The binder covers a stretch of β-strands and adjoining loops on a DUF4166 domain-containing protein from Xanthomonadales. This surface mixes small nonpolar side chains with charged, polar and aromatic ones.

Target sequence: MNAPARLLFAALLGARFESLPPLVRAVHFRLGVQQLAGEVEVERGHGRLARLCAWATRLPPAGCGPIAVEIVATPGEERWTRRIANHAMPSRLWAGDGLLCERLGLVTFGFRLEVEAAALVWRVARVRVFGVPLPAAWFVAVTARETQQGDRYCFDVAAALPAAGLLVRYRGWLHVG

Starting minibinder, 63 residues: VRRWEFSVRSIDEFYERYREIYEELRRDAGGDSDLIARLLRPANRYVDDDGRIHYEYEREPLP

Backbone model:
């Protein structure tokens, strides 16, 4: 197995990986430990259910400031930790059934990866909470987009649910060497 | 040329060192997010025998 086929995102995207912007590819094309840094703006929802969901999932507070991301990549698996202010959001990623699976606390997502123009987009295809499958249709407003704008790797992650509305949106950029 | 060199074992250590750099850049850029992004360039990264990760960053000149 060659290095591109062993990297999680490259394996899931196949030939489409090469169509991604250079900085988006660079983030996903390194085995081992890397730590990236940049800036993030966090928006939080205000509804009672949204605040309960945010508390239960330990979402970061609203604001603008520095962000750090640690990616530990091994063949077939990655661990990501996003640190914003005093909040860390660890997750584990792997491939399953052609989907990018991500475990965040008690929630496990299966994302379909899509390439739209020059953006890498994560769209929810399945969800489990405490191991119990939930309707994927409830999570159509849970997405992540990765792009390149000039010399910047940019991200835009939004999570909203039908009853709770917006839970969190965080967007910004990272320095990618 | 302004440079930062440091080593870390964890993301928490990395974040604290980066936060200092970020605040310096933000002051100098007047809060301009695009300028902050352009002022800092990752220059080097390696892992030493003790498992610490070393980072070098260079400051680009203001446009």
């Amino acid at each position: 197995m060659n290095a591109p086929a062993r990297l999680l995102f490259a394996a899931l995207l196949g030939a489409r990986f090469e169509s991604l912007p250079p900085l988006v590819r660079a983030v996903h094309f390194r085995l081992g430990v890397q730590q990236l840094a940049g800036e993030v703006e966090v928006e939080r929802g205000h509804g009672r259910l949204a605040r309960l969901c945010a508390w239960a999932t330990r979402l970061p507070p609203a604001g603008c400031g520095p962000i750090a991301v640690e990616i530990v990549a091994t063949p077939g698996e990655e661990r990501w930790t996003r640190r914003i202010a005093n909040h860390a959001m660890p997750s584990r990623l792997w491939a399953g059934d052609g989907l990018l699976c991500e475990r965040l606390g008690l929630v496990t997502f299966g994302f379909r990866l899509e390439v739209e123009a020059a953006a890498l987009v994560w769209r929810v295809a399945r969800v489990r909470v405490f191991g119990v499958p939930l309707p994927a249709a409830w999570f159509v407003a849970v997405t992540a987009r990765e792009t390149q704008q000039g010399d910047r790797y940019c991200f835009d992650v939004a999570a909203a649910l039908p009853a709770a509305g917006l839970l969190v949106r965080y967007r910004g950029w990272l320095h990618v060497g | 040329v302004r440079r930062w060199e440091f080593s870390v074992r964890s993301i928490d250590e990395f974040y604290e060192r980066y936060r200092e750099i970020y605040e310096e850049l933000r002051r100098d850029a007047g809060g301009d997010s695009d300028l902050i992004a352009r002022l800092l360039r990752p220059a080097n990264r390696y892992v030493d025998d003790d498992g610490r990760i070393h980072y070098e960053y260079e400051r680009e000149p203001l446009p």

Every structure and outcome described here is computed, and none has been measured in an experiment.

The binder's first helix lies across target Ala37, Pro66 and Ala68, flanked by target Glu39 and Arg83. Its second helix meets target Arg152 and Trp173, while its second and third strands reach target His175, Val33 and Gln35. Each variant is made from, and compared with, the best design so far, called the parent. Replacements are always in the binder.

Problem: What do S33R in the second helix and Y57Q in the third strand do to the starting design?

Solution: Predicted affinity decreases sharply. Binder Ser33 hydrogen-bonds to target Glu39 and Trp173, whereas arginine bonds to the backbone of target Pro75 in a shifted pose. Binder Glu16 loses its salt bridge to target Arg83, and Gln57 gives up the tyrosine's faint contact with target Gln35. The long arginine probably cannot fit where serine sits.

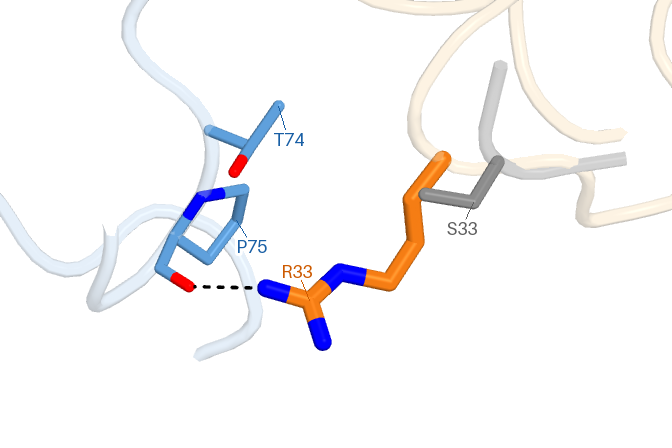
S33R near target Thr74 and Pro75, with the parent laid onto the new pose; the old side chain is gray, the new one orange and target residues blue. The close-ups each come from a single predicted structure, whose polar contacts are dashed; the discussion ignores those that don't recur across predictions.

Problem: How does Y15D in the first helix fare alongside I36F in the second?

Solution: The variant badly underperforms in silico, and no reliable binding pose emerges. In the parent, Tyr15 rests against target Pro66, Ala68, Arg83 and Ala85, and binder Ile36 lies on target Trp173. Aspartate would put a charge on a largely nonpolar patch, and phenylalanine may crowd the tryptophan.

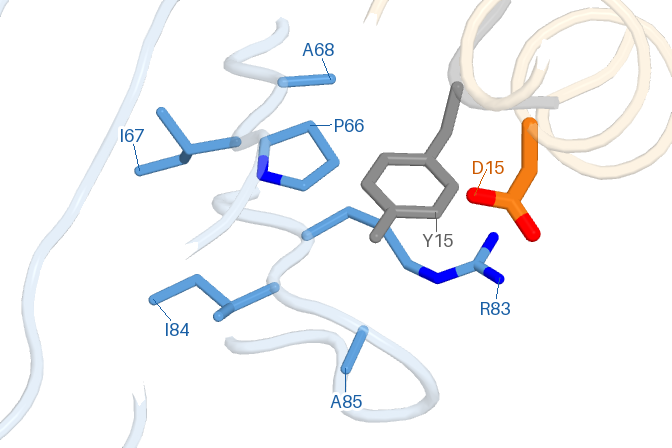
Y15D laid onto the parent's pose, among target Pro66, Ala68, Arg83 and Ala85.

Problem: What happens when the third strand takes Y55L and Y57L?

Solution: The pair is expected to reduce affinity. Binder Tyr55 lies against target Gln35 and hydrogen-bonds to its side chain and backbone. Leucine has no hydroxyl and only grazes that residue, while binder Leu57 finds no lasting partner. The pose shifts, and binder Arg45 loses its bond to the backbone of target Val33.

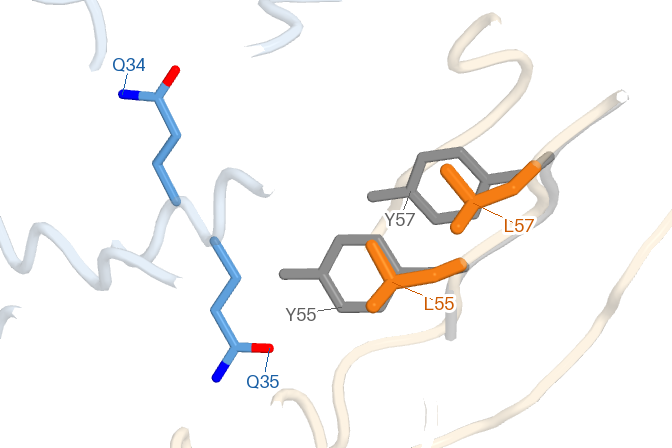
Y55L and Y57L beside target Gln34 and Gln35.

Problem: What follows from R19K and R26P, both in the first helix?

Solution: They are predicted to diminish binding greatly, leaving the binder's placement uncertain. The parent's Arg19 leans on target Pro66, and its Arg26 forms a salt bridge with target Glu39. Lysine keeps the charge, but proline removes one and lacks the backbone NH that a helix uses, making it the likelier cause.

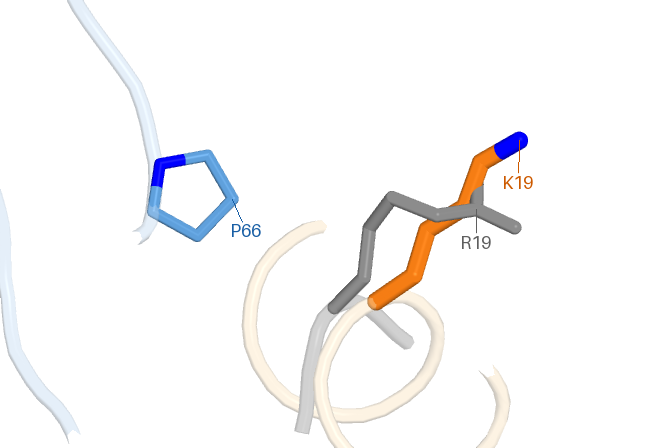
R19K laid onto the parent's pose, next to target Pro66.

Problem: How does the first helix respond to F14N and Y22V?

Solution: Predicted affinity falls steeply, with no dependable pose. Binder Phe14 covers target Gln35, Leu36, Ala37 and Ala68. Binder Tyr22 lies over target Gly65 and Pro66 and hydrogen-bonds to target Glu39. Large rings suit such low-lying residues, and the shorter replacements probably leave gaps.

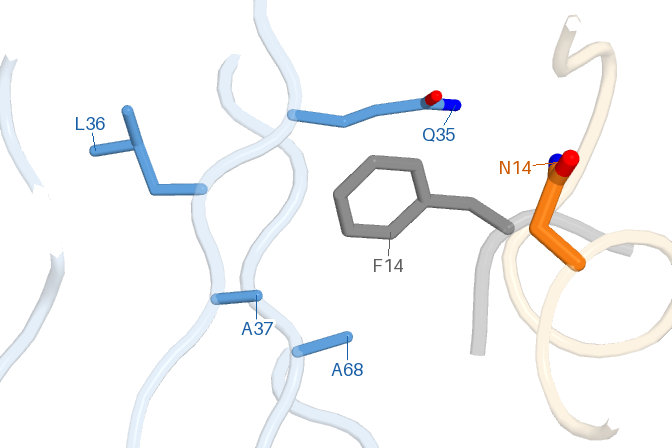
F14N laid onto the parent's pose, with target Gln35, Leu36, Ala37 and Ala68.

Problem: What is the effect of P42S in the second strand together with Y57H?

Solution: This variant underperforms by a wide margin in silico and cannot be placed with confidence. Binder Pro42 nestles against target His175 and Gly177, while binder Tyr57 only brushes target Gln35. Serine may sacrifice both nonpolar contact and backbone rigidity, though the histidine could also contribute.

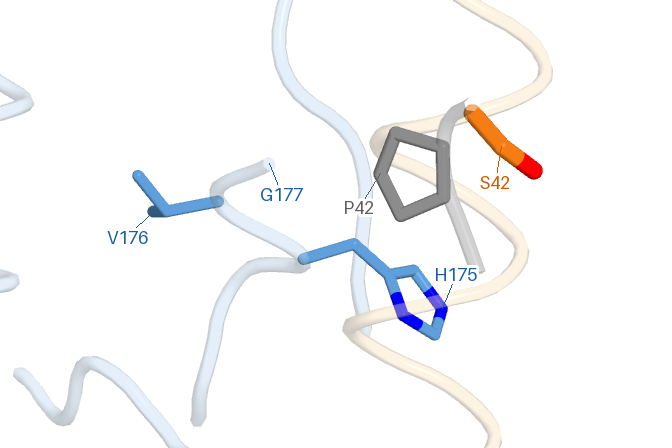
P42S laid onto the parent's pose, near target His175, Val176 and Gly177.

Problem: What if the first helix carries I11N and F14Q?

Solution: A large decrease in affinity is predicted. In the parent, Ile11 contacts target Ala68, Val69, Glu70, Thr81 and Arg83, one helical turn from binder Phe14. The variant docks differently, with Asn11 at target Gly14 and Glu18, and binder Gln14 at target Phe29. Polar amides apparently cannot hold this face of the helix on its original patch.

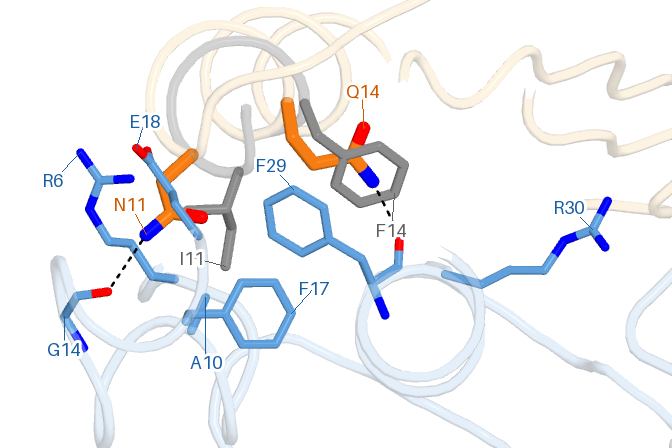
I11N and F14Q near target Gly14, Glu18 and Phe29, with the parent laid onto the new pose.

Problem: How do S10Q, in a loop, and D12E, in the first helix, compare with the parent?

Solution: They are expected to reduce affinity severely, and the pose is unresolved. Binder Ser10 skims target Gln35 and Glu70, and binder Asp12 forms a salt bridge with target Arg83. Glutamate keeps the charge, so the contacts do not readily explain the loss. Added length at either position may matter.

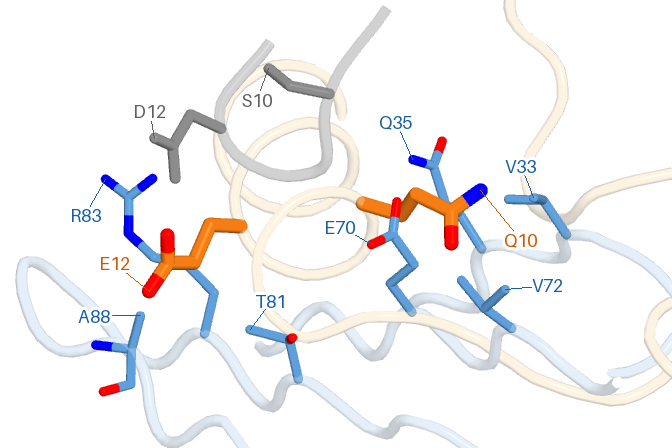
D12E and S10Q laid onto the parent's pose, with target Gln35, Glu70 and Arg83.

Problem: What comes of R45P in the second strand combined with Y57R?

Solution: Predicted binding diminishes drastically, and no trustworthy pose remains. Binder Arg45 hydrogen-bonds to the backbone of target Val33, although it sits near the like-charged target Arg30. Proline cannot make that bond and may distort the strand. The other replacement adds a charge where binder Tyr57 hardly meets the target.

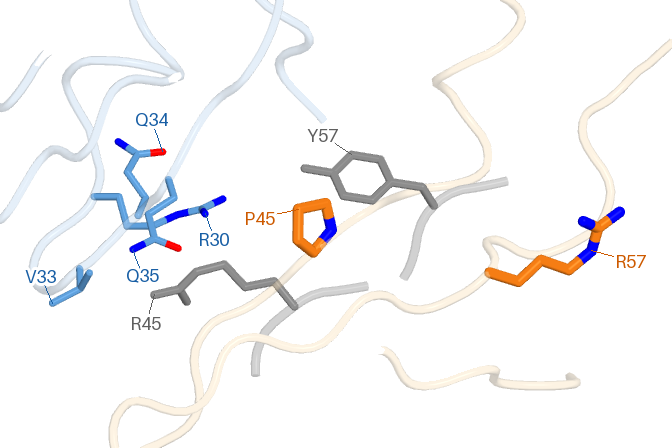
R45P and Y57R laid onto the parent's pose, near target Arg30, Val33 and Gln35.

Problem: How does L40H in the second strand perform with Y55L?

Solution: The variant strongly underperforms in silico, without a settled pose. Binder Leu40 presses against target His175 and bonds to it through the backbone, and the more polar histidine may fit less well. Y55L again removes the tyrosine that holds target Gln35, so both strands may lose their grip.

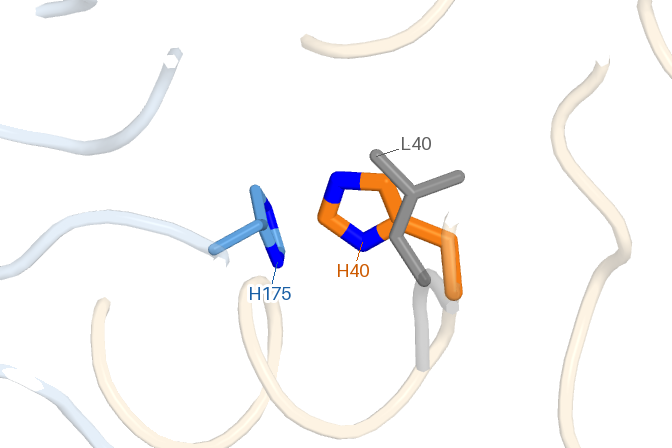
L40H laid onto the parent's pose, beside target His175.

Problem: What results from Y18E and R19K, neighbours in the first helix?

Solution: Predicted affinity decreases greatly. Binder Tyr18 fits among target Ala37, Gly38, Pro66 and His175, hydrogen-bonding to the glycine backbone and the histidine. The variant adopts another pose, in which Glu18 pairs with target Arg6 and binder Lys19 has no stable contact. Glutamate seems unable to replace a ring that both fills space and bonds.

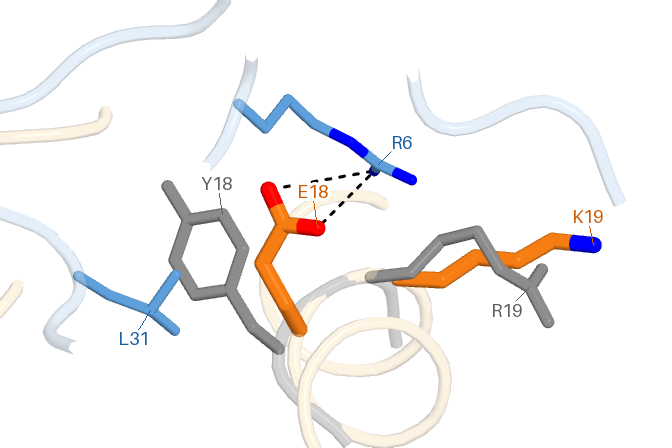
Y18E and R19K with target Arg6 and Leu31, the parent laid onto the new pose.

Problem: What do the aromatic exchanges Y15F and Y57W bring?

Solution: They are predicted to boost binding, and this variant becomes the parent. Binder Phe15 gives up the tyrosine's hydrogen bond to the backbone of target Ala85, but keeps the ring's contacts and adds target Ile67. Binder Trp57 lightly touches target Ala37 in place of Gln35. Some contacts with target Arg83 and His175 lapse elsewhere. The ring at binder position 15 seems to matter more than its hydroxyl, although neither replacement can be credited alone.

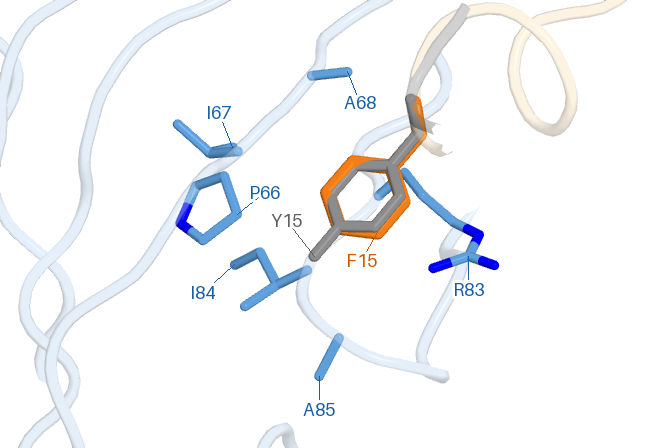
Y15F among target Pro66, Ile67, Ala68, Arg83 and Ala85.

Problem: How does this new parent take F14T and Y22N?

Solution: A steep loss of affinity is expected, and the pose becomes uncertain. The binder again loses the rings that cover target Ala37 and Ala68 and target Gly65 and Pro66. Asparagine can hydrogen-bond, but is probably too short to reach target Glu39 as tyrosine does.

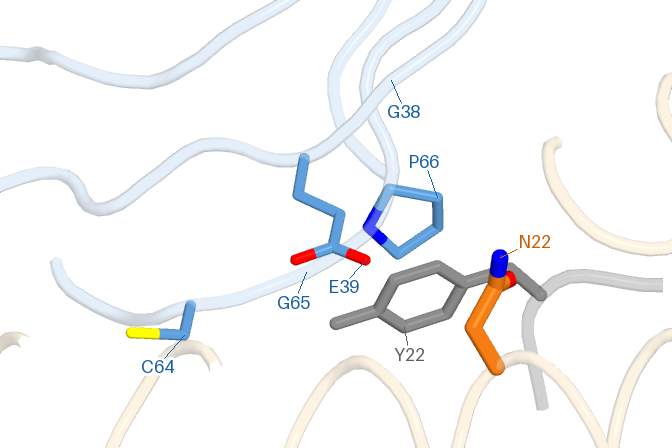
Y22N near target Glu39, Gly65 and Pro66.

Problem: What happens when F14N is paired with R45M?

Solution: The variant underperforms in silico. Binder Asn14 exchanges broad nonpolar contact for a hydrogen bond to target Gln35, and binder Met45 only grazes target Val33, whose backbone the arginine bonds to. Contacts with target Arg83 and His175 return without making up the difference. The loss is milder than when binder Phe14 and Tyr22 change together, suggesting that Tyr22 matters in its own right.

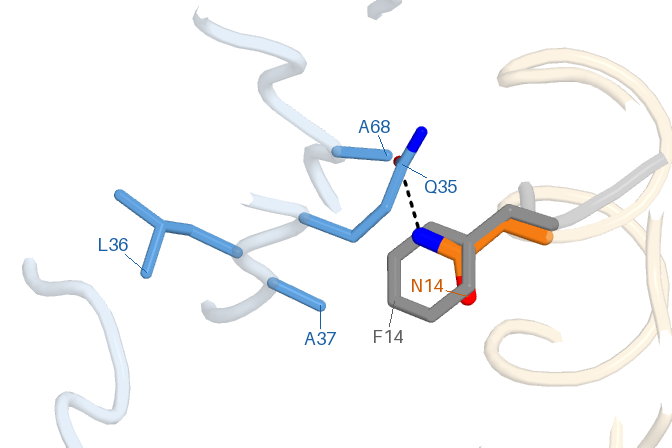
F14N beside target Gln35, Leu36, Ala37 and Ala68.

Problem: Where do F15L and, in the third strand, I53Q leave the design?

Solution: Predicted affinity decreases. Binder Leu15 still meets target Ala68 and Arg83 but no longer covers Pro66, Ile67 or Ala85. Binder Gln53 scarcely reaches target Val33, on which isoleucine rests, and binder Glu16 loses its salt bridge to target Arg83. Reduced nonpolar coverage is a plausible cause.

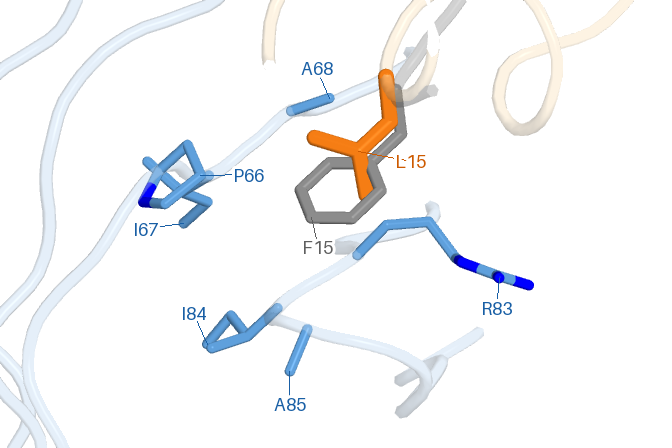
F15L with target Pro66, Ile67, Ala68, Arg83 and Ala85.

Problem: What is the outcome of D12I with I53V?

Solution: The pair is predicted to diminish binding severely, and yields no credible pose. Isoleucine cannot reproduce the salt bridge from binder Asp12 to target Arg83, and valine shortens the side chain resting on target Val33. The lost charge is the larger chemical change and the likelier explanation.

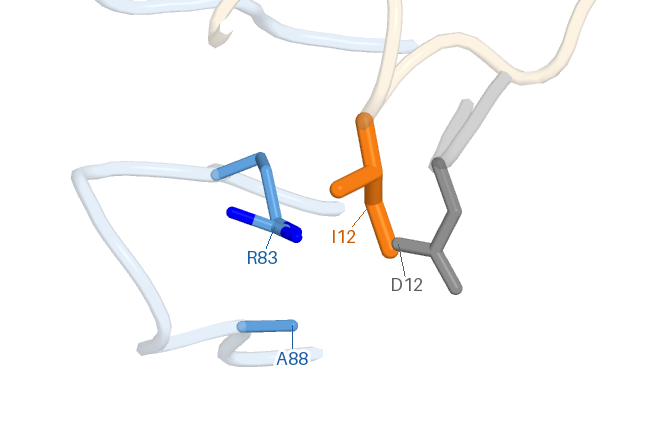
D12I laid onto the parent's pose, near target Arg83 and Ala88.

Problem: How does R45Q fare together with the loop replacement E60L?

Solution: They are expected to enhance affinity, and both are carried into the next parent. Binder Gln45 loses the bond to the backbone of target Val33 and only skims that region, while binder position 60 has no lasting target contact before or after. Binder Tyr18 regains a hydrogen bond to target His175, and binder Tyr55 settles back against target Gln35. Removing a positive charge near target Arg30 may help. R45M removes it too, but F14N could mask any benefit there, and a contribution from E60L cannot be excluded.

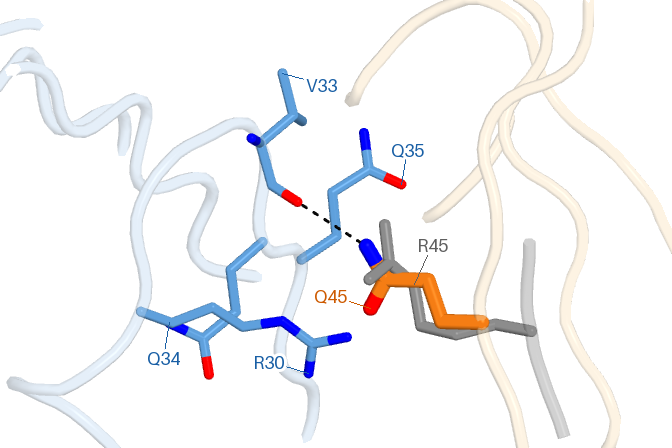
R45Q beside target Arg30, Val33, Gln34 and Gln35.

Problem: What do F15E and W57V do to this parent?

Solution: The variant underperforms heavily in silico, with no well-defined pose. Binder Phe15 spans the patch around target Pro66 and Ala68, whereas binder Trp57 merely brushes target Ala37. As with Y15D, an acid appears unable to stand in for the ring, despite the nearby target Arg83.

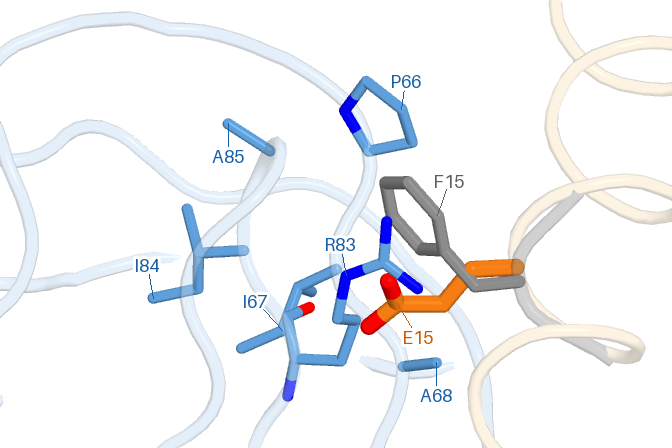
F15E laid onto the parent's pose, among target Pro66, Ala68, Arg83 and Ala85.

The best design overall carries Y15F, R45Q, Y57W and E60L. It outperforms the starting design in silico, and its interface is predicted with confidence.

Final sequence: VRRWEFSVRSIDEFFERYREIYEELRRDAGGDSDLIARLLRPANQYVDDDGRIHYEWERLPLP

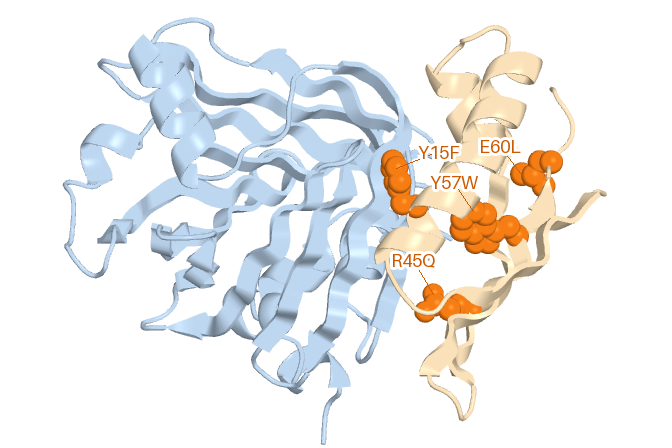
The whole final complex, with the target pale blue, the binder pale orange and the side chains that differ from the start as orange spheres.

For this target, the predictions favor a first helix with a broad, mostly aromatic face. Binder Ile11, Phe14 and Phe15 surround target Ala68, while binder Tyr18 and Tyr22 combine ring contact with hydrogen bonds to target Gly38, His175 and Glu39. Acids at binder positions 12 and 16 pair with target Arg83, with aspartate the best-supported choice at 12.

Around that core, the favored binder keeps a small polar Ser33 by target Glu39, an acidic Asp34 by target Arg152, and nonpolar Ile36 and Ala37 on target Trp173. Its strands set Leu40 and Pro42 against target His175, Ile53 against target Val33, and Tyr55 against target Gln35. A neutral glutamine is accommodated at binder position 45, as is tryptophan at 57.

The predictions disfavor trading the central rings for smaller or charged side chains, putting bulk at binder position 33, and introducing proline into the contacting helix or strand. Because the replacements come in pairs, each preference at a single position remains an inference.